# Fitting a helical minibinder to acyloxyacyl hydrolase

The surface this binder covers is a run of largely hydrophobic strands, flanked by loops that carry aromatic, polar and charged side chains. It belongs to acyloxyacyl hydrolase from Pseudomonadota, and the sequence here may be one domain of that protein.

Target: MAALTLALVGLQHAHAMDVTIGVGQSSESEMVYRLGLQWDFQRSWWETSTGRLTGYWDTAYSYWQGDQTSSNHSLSLSPVFVYEFAGERFRPYIEAGIGVAAFADTEIEDRDLGSSFQFEDRLGLGVRFGADQDLGLRVIHYSNAGLKNPNDGVEVYSLYYRMGF

Starting binder, 81 residues: NDEDEEEDELEAEEVREEAREGLLFLQGILRAFARANGKEDKLADIDAFFDYLFDRLDRATSPAQLLAIFIDLALWVYRNQ

The two are predicted to dock like this:
């Protein structure tokens, strides 16, 4: 059900798709690899000489390389707002978003997520350059917001690269 | 600069409308997840927090104010962990 919903959203947005790859480390020190698709809102607001507000929808698959437990998998869908500072070659930005994710397994090393459904909270910063490239740092927090026990949560600290077409 | 101010106010209303729909969606998901997990005692807290966010959104006129609303939502979710 969740996979079908994410696939349908992905198909709907495929025409303006950007691809991301991410490599990071979880708060349990496992490696996490993310392959993502971003669909720009194709809107910007408050455009001034300082910058502009924009955003994107992000959907992604993440592979959690297990050490003490089996490897895990997650799918996520999140709207993200971005403030992009003006620049000719390099356009720094900050971003924040909150969305949802589904995990194949509720165990991640010594953590118990409590449910396959999790909220995905993102804070990030980076730089956009060229016509359609981006390099950024993100911290992502997964939790069920304390609405199911246990709720150990997990963080991922990542470096991301985005390329549009 | 009067045209710039009118354009900024129109854009602020447009972004508030978009953000309101996002907040309503997230509130609905949080409430549904709370009900599904027998946490109906948390519904009032969820609704009170979102009422606070909506009040701030209705007054938001800048990117910083809008981002702060979503950052505070993310922190609220984190703190209820």
């Amino acid at each position: 059900m969740a996979a079908l919903t994410l696939a349908l959203v992905g198909l709907q947005h495929a025409h303006a798709m950007d691809v991301t790859i991410g490599v990071g480390q979880s708060s349990e020190s496992e490696m996490v690899y993310r392959l993502g698709l971003q669909w720009d809102f194709q809107r910007s607001w408050w455009e001034t000489s300082t910058g502009r507000l924009t955003g994107y929808w992000d959907t992604a698959y993440s592979y959690w390389q297990g050490d003490q437990t089996s490897s895990n998998h997650s799918l996520s869908l999140s709207p993200v707002f971005v403030y992009e500072f003006a620049g000719e070659r390099f356009r720094p930005y900050i971003e924040a978003g909150i969305g949802v994710a589904a995990f194949a397994d509720t165990e991640i090393e010594d953590r118990d997520l409590g449910s396959s459904f999790q909220f995905e909270d993102r804070l990030g910063l980076g730089v956009r350059f060229g016509a359609d490239q981006d390099l950024g740092l993100r911290v992502i927090h997964y939790s069920n917001a304390g609405l199911k026990n246990p709720n150990d949560g997990v963080e991922v600290y990542s470096l991301y690269y985005r390329m549009g077409f | 600069n009067d045209e710039d101010e009118e354009e900024d106010e129109l854009e602020a209303e447009e972004v508030r409308e978009e953000a309101r729909e996002g907040l309503l969606f997230l509130q609905g998901i949080l409430r549904a997840f709370a009900r599904a997990n027998g946490k109906e005692d948390k519904l009032a807290d969820i609704d009170a927090f979102f009422d606070y966010l909506f009040d701030r959104l209705d007054r938001a006129t800048s990117p910083a104010q809008l981002l702060a609303i979503f950052i505070d939502l993310a922190l609220w979710v984190y703190r209820n962990q």

All structures and changes in binding here are computed predictions, with nothing measured in the lab. Each mutant is made from, and compared with, the best design so far, called the template. Edits are always to the binder.

## Around the target's tryptophan loop

Problem: With S62F and P63Y, would the complex be more or less stable?

Solution: Far less stable, by prediction. The binder's P63 rests against target W46, L53 and Y83, while its S62 only grazes W46. The mutant cannot be placed reliably. Two aromatic rings may crowd this corner, though neither edit can be blamed alone.

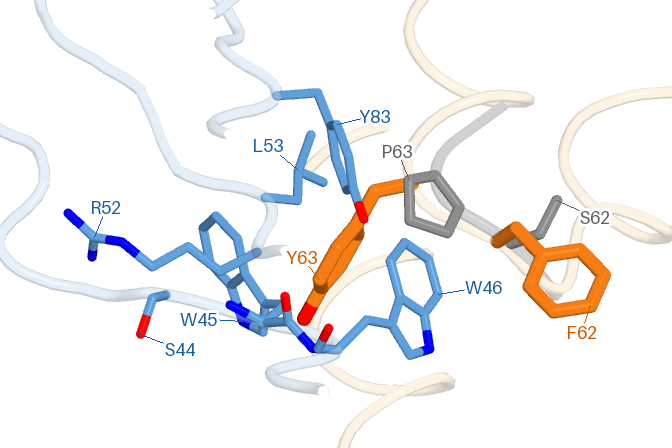
S62F and P63Y laid onto the template's pose near target W46, L53 and Y83, with old side chains gray, new ones orange and target residues blue. Dashes in these pictures mark polar contacts in a single prediction; a bond that most other predictions lack is treated as absent in the text.

Problem: Does V15E make a better binder?

Solution: No, it is predicted to make a worse one. Binder V15 lies against target W45 and W46. No dependable pose emerges with glutamate, whose charge probably suits those rings less well than a hydrocarbon does.

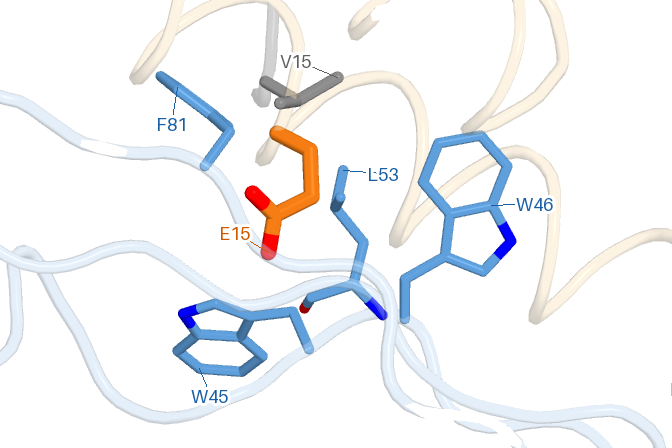
V15E beside target W45, W46, L53 and F81.

Problem: Is binding better after E14T, or not?

Solution: Predicted binding is about unchanged, so the template stays. The binder trades a salt bridge with target R43 for a hydrogen bond to W45, and the two may roughly balance.

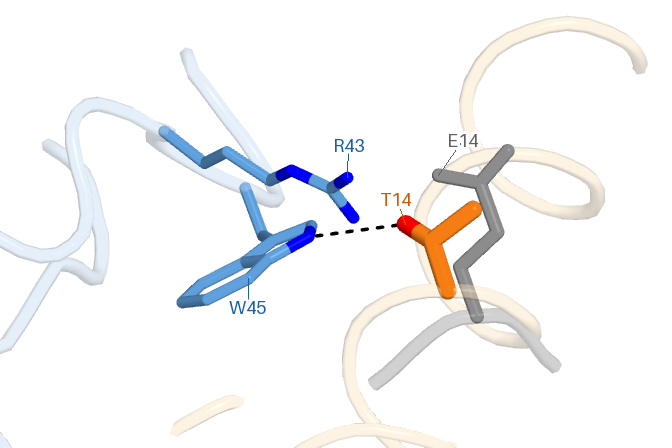
E14T with target R43 and W45.

## The central strands and their bordering loops

Problem: What do F33I and I71M do to binding?

Solution: They impair it in the model. Binder F33 touches target F117, N144 and L147, while binder I71 covers target A96 and L123. The new pose is uncertain. Isoleucine may lack the ring's reach, or flexible methionine may fit the strands less snugly.

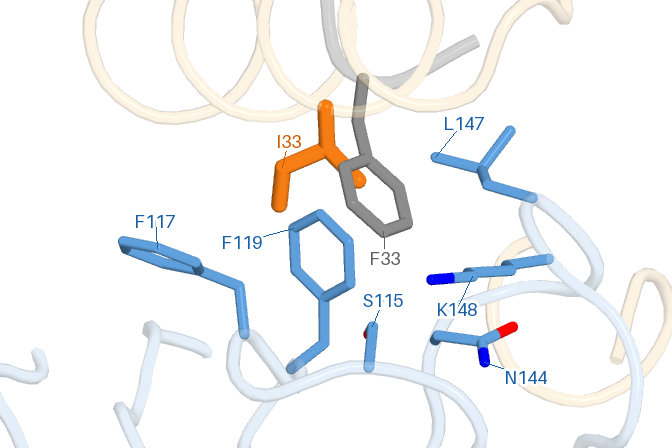
F33I among target F117, N144 and L147.

Problem: Does the A74D mutant show enhanced affinity over the template?

Solution: Yes, predicted affinity is greatly enhanced, and this becomes the template. Alanine sits against target D121, and aspartate stays there, bringing like charges together where they would ordinarily repel. Elsewhere, binder F33 and L66 gain contacts with target K148 and L53, respectively, but the contacts do not explain so large a gain.

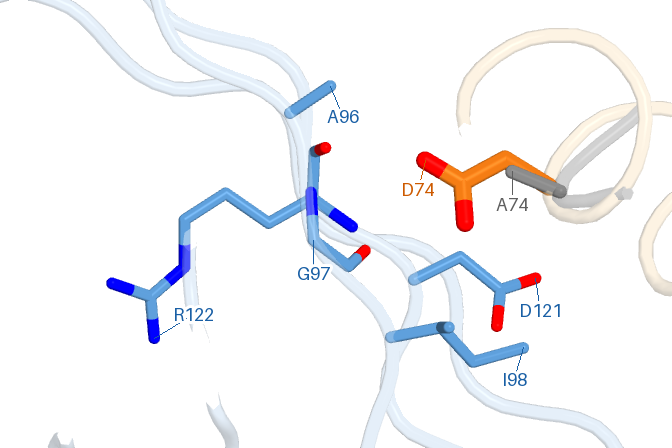
A74D near target I98, D121 and R122.

Problem: Is binding worse or better with I29M and L67G?

Solution: Far worse, as computed. Methionine at binder position 29 keeps target F117 and trades F119 for V100. Glycine gives up leucine's hold on target L53, F81 and I94. Emptying that hydrophobic patch, and perhaps loosening the helix, seems the likelier cause, although the edits are not separated.

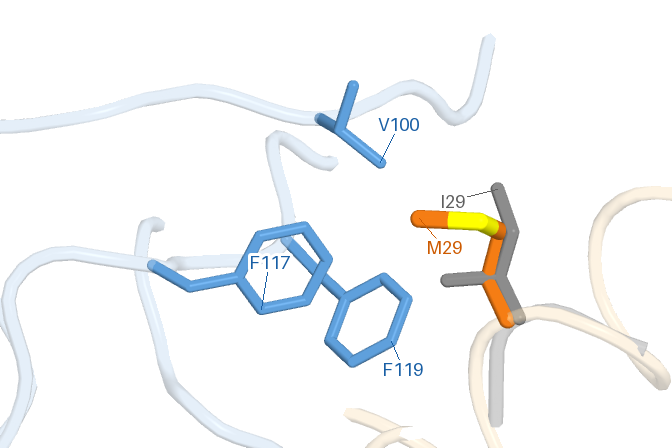
I29M against target V100, F117 and F119.

Problem: If F33N and L67E went into the binder, would the complex be more or less stable?

Solution: The modelled complex is far less stable, with no trustworthy pose. Binder F33 normally meets target F117, N144, L147 and K148, and binder L67 covers target L53, F81 and I94. Polar replacements probably pay for shedding water without recovering that packing.

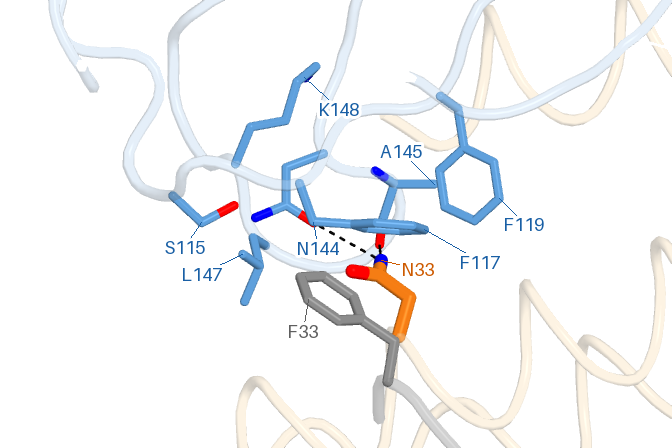
F33N with target F117, N144, L147 and K148.

Problem: Do P63L and N80W make a better binder?

Solution: No, a far worse one is predicted. In the template, P63 contacts target W46 and Y83, while N80 brushes target A145, G146 and N151. The mutant's placement is unresolved, but extra bulk at either end of the binder's third helix could keep it from seating.

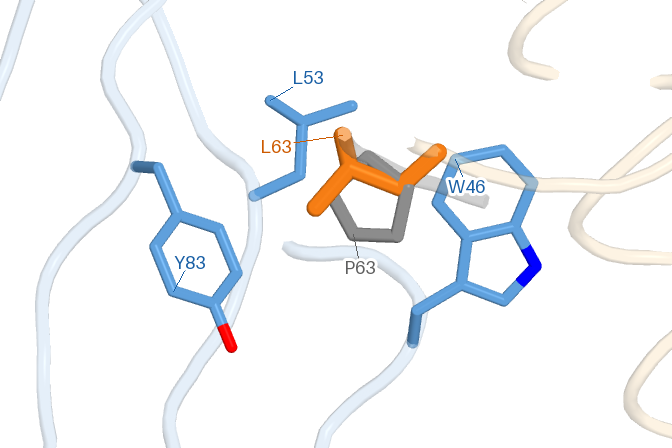
P63L beside target W46, L53 and Y83.

Problem: Does binding improve after L73P, or not?

Solution: It is expected to be far worse. Leucine's contact with target I98 disappears and the binder shifts, pulling its I29 off target F119 and its F33 off target N144 and L147. Proline cannot donate a backbone hydrogen bond, so it probably distorts the middle of this helix.

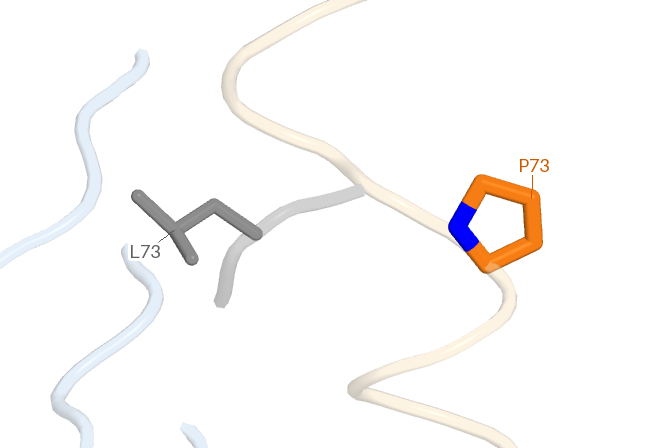
L73P, with the old binder laid onto the new pose and no target residue close enough to draw.

## Along the binder's first and third helices

Problem: What effect do E11D and E18V have on binding?

Solution: They enhance predicted binding, and both join the template. Aspartate keeps the hydrogen bond to the backbone of target W46 and adds packing against W45. Binder position 18 makes only glancing contact before and after, while binder D8 now reaches target W46. The shorter side chains may let the helix settle closer to this loop.

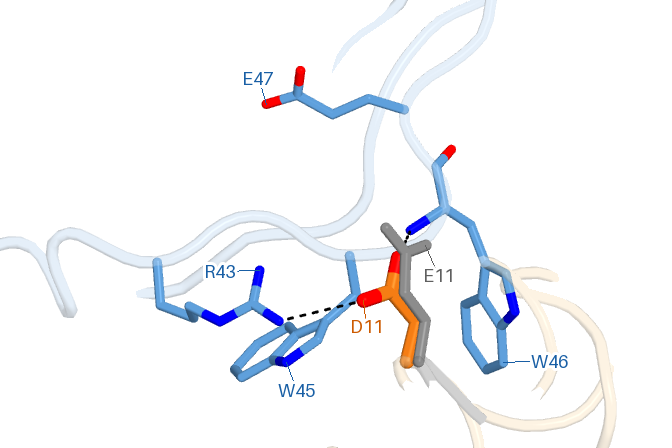
E11D alongside target R43, W45, W46 and E47.

Problem: Does the V77W mutant have higher affinity than the template?

Solution: No, computed affinity is sharply diminished. Valine fits against target D121 and A145. Tryptophan reaches target I98, F119 and A145 and hydrogen-bonds to S143, but other contacts vanish, including binder F33 with target K148 and binder P63 with target L53. The large ring may gain local contacts at the expense of the overall fit.

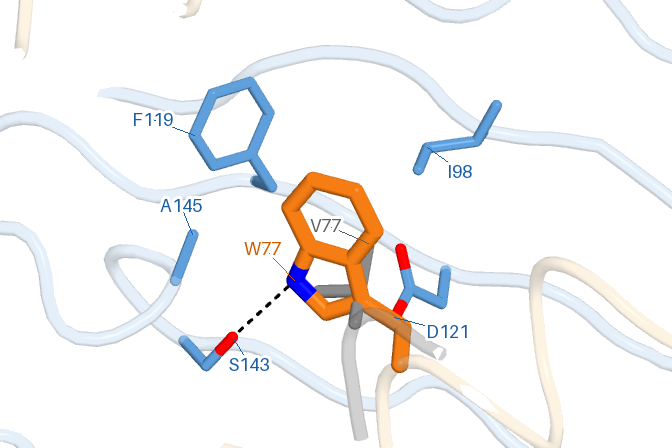
V77W among target I98, F119, D121, S143 and A145.

Problem: Is binding worse or better with L26I and I29W?

Solution: Better, the model predicts, and both are carried forward. Binder position 26 keeps target I98 and exchanges F119 for G99. Tryptophan retains target F117 and F119 and adds V100, while binder F25 picks up target W57. This broad hydrophobic patch seems to have room for a large ring, though the credit belongs to the pair.

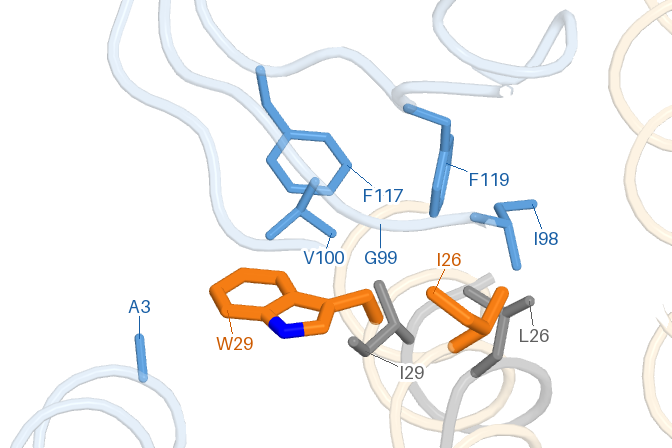
L26I and I29W with target I98, G99, V100, F117 and F119.

Problem: Would A19L and D74G leave the complex more or less stable?

Solution: Far less stable, as modelled. Binder position 19 touches target F81 either way, but glycine only skims target I98 and D121, losing aspartate's packing on the latter. Binder P63 also leaves target L53 and Y83. Glycine may weaken the helix, or the bulkier leucine may push the binder askew.

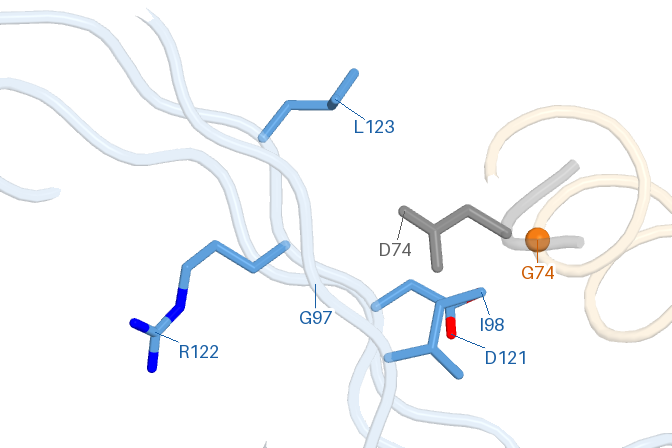
D74G near target I98, D121 and R122.

## The first helix and the flanking loops

Problem: Is the binder any better with E17A?

Solution: No, it is predicted to be much the same, and the edit is dropped. Neither side chain makes lasting contact with the target, which probably explains the indifference.

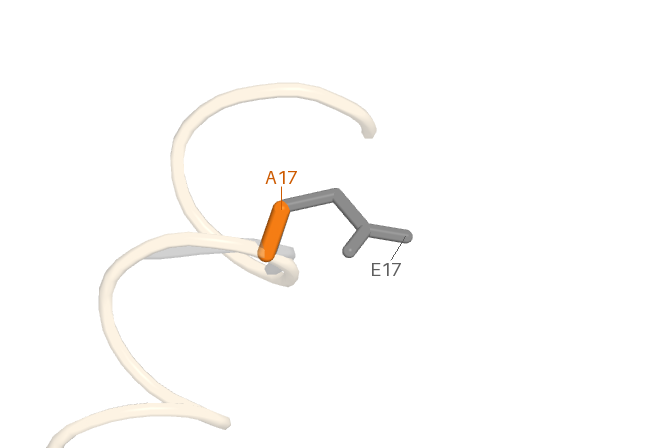
E17A, with no target residue near enough to show.

Problem: Is binding better after D11T and N37Y, or not?

Solution: Predicted binding is worse. Threonine still touches target W45 but loses the hydrogen bond to the W46 backbone, and binder D8 also lets go of that tryptophan. Binder position 37 meets target K148 as before. A looser grip on the tryptophan loop is a plausible cause, though tyrosine may contribute.

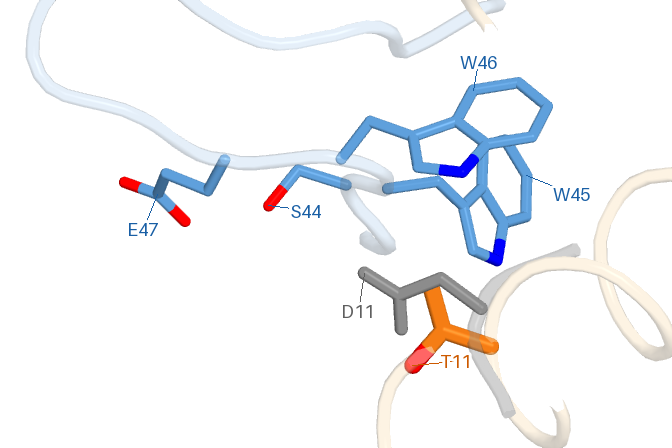
D11T beside target S44, W45, W46 and E47.

Problem: How do A12W and F33Q affect binding?

Solution: They impair modelled binding, so the template stands. Binder position 12 still contacts target W46. Glutamine keeps target F117 and L147 but loses S115, N144 and K148, suggesting that it cannot fill the space as phenylalanine does. The added tryptophan may share the blame.

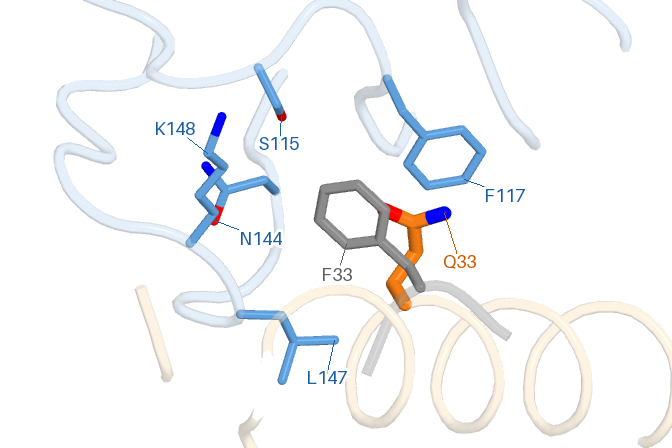
F33Q with target S115, F117, N144, L147 and K148.

## The whole interface

The best design carries E11D, E18V, L26I, I29W and A74D, and is predicted to bind far better than the start.

Final binder: NDEDEEEDELDAEEVREVAREGLLFIQGWLRAFARANGKEDKLADIDAFFDYLFDRLDRATSPAQLLAIFIDLDLWVYRNQ

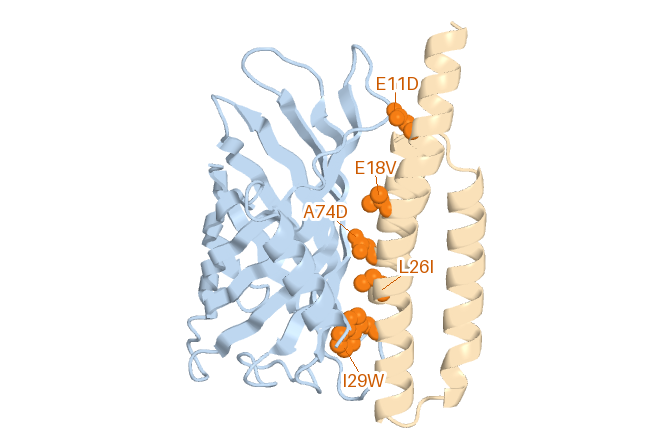
The final complex, with the target pale blue, the binder pale orange and side chains that differ from the start as orange spheres.

The predictions favor a broad hydrophobic face with polar anchors at its edges. Against target W45 and W46, they prefer nonpolar valine to glutamate at binder position 15, and favor a hydrogen-bonding D11 paired with V18. Farther along that helix, binder I26 and W29 together suit the patch around target I98, V100 and F117. The binder's aromatic F33, compact P63 and hydrophobic L67 look worth keeping, since every replacement fares worse, although always alongside another edit.

Opposite target D121, the predictions favor aspartate at binder position 74 despite the like charge, and valine over tryptophan at position 77. They argue against putting charges on hydrophobic patches, adding bulk at the ends of the third helix, or placing proline or glycine within it.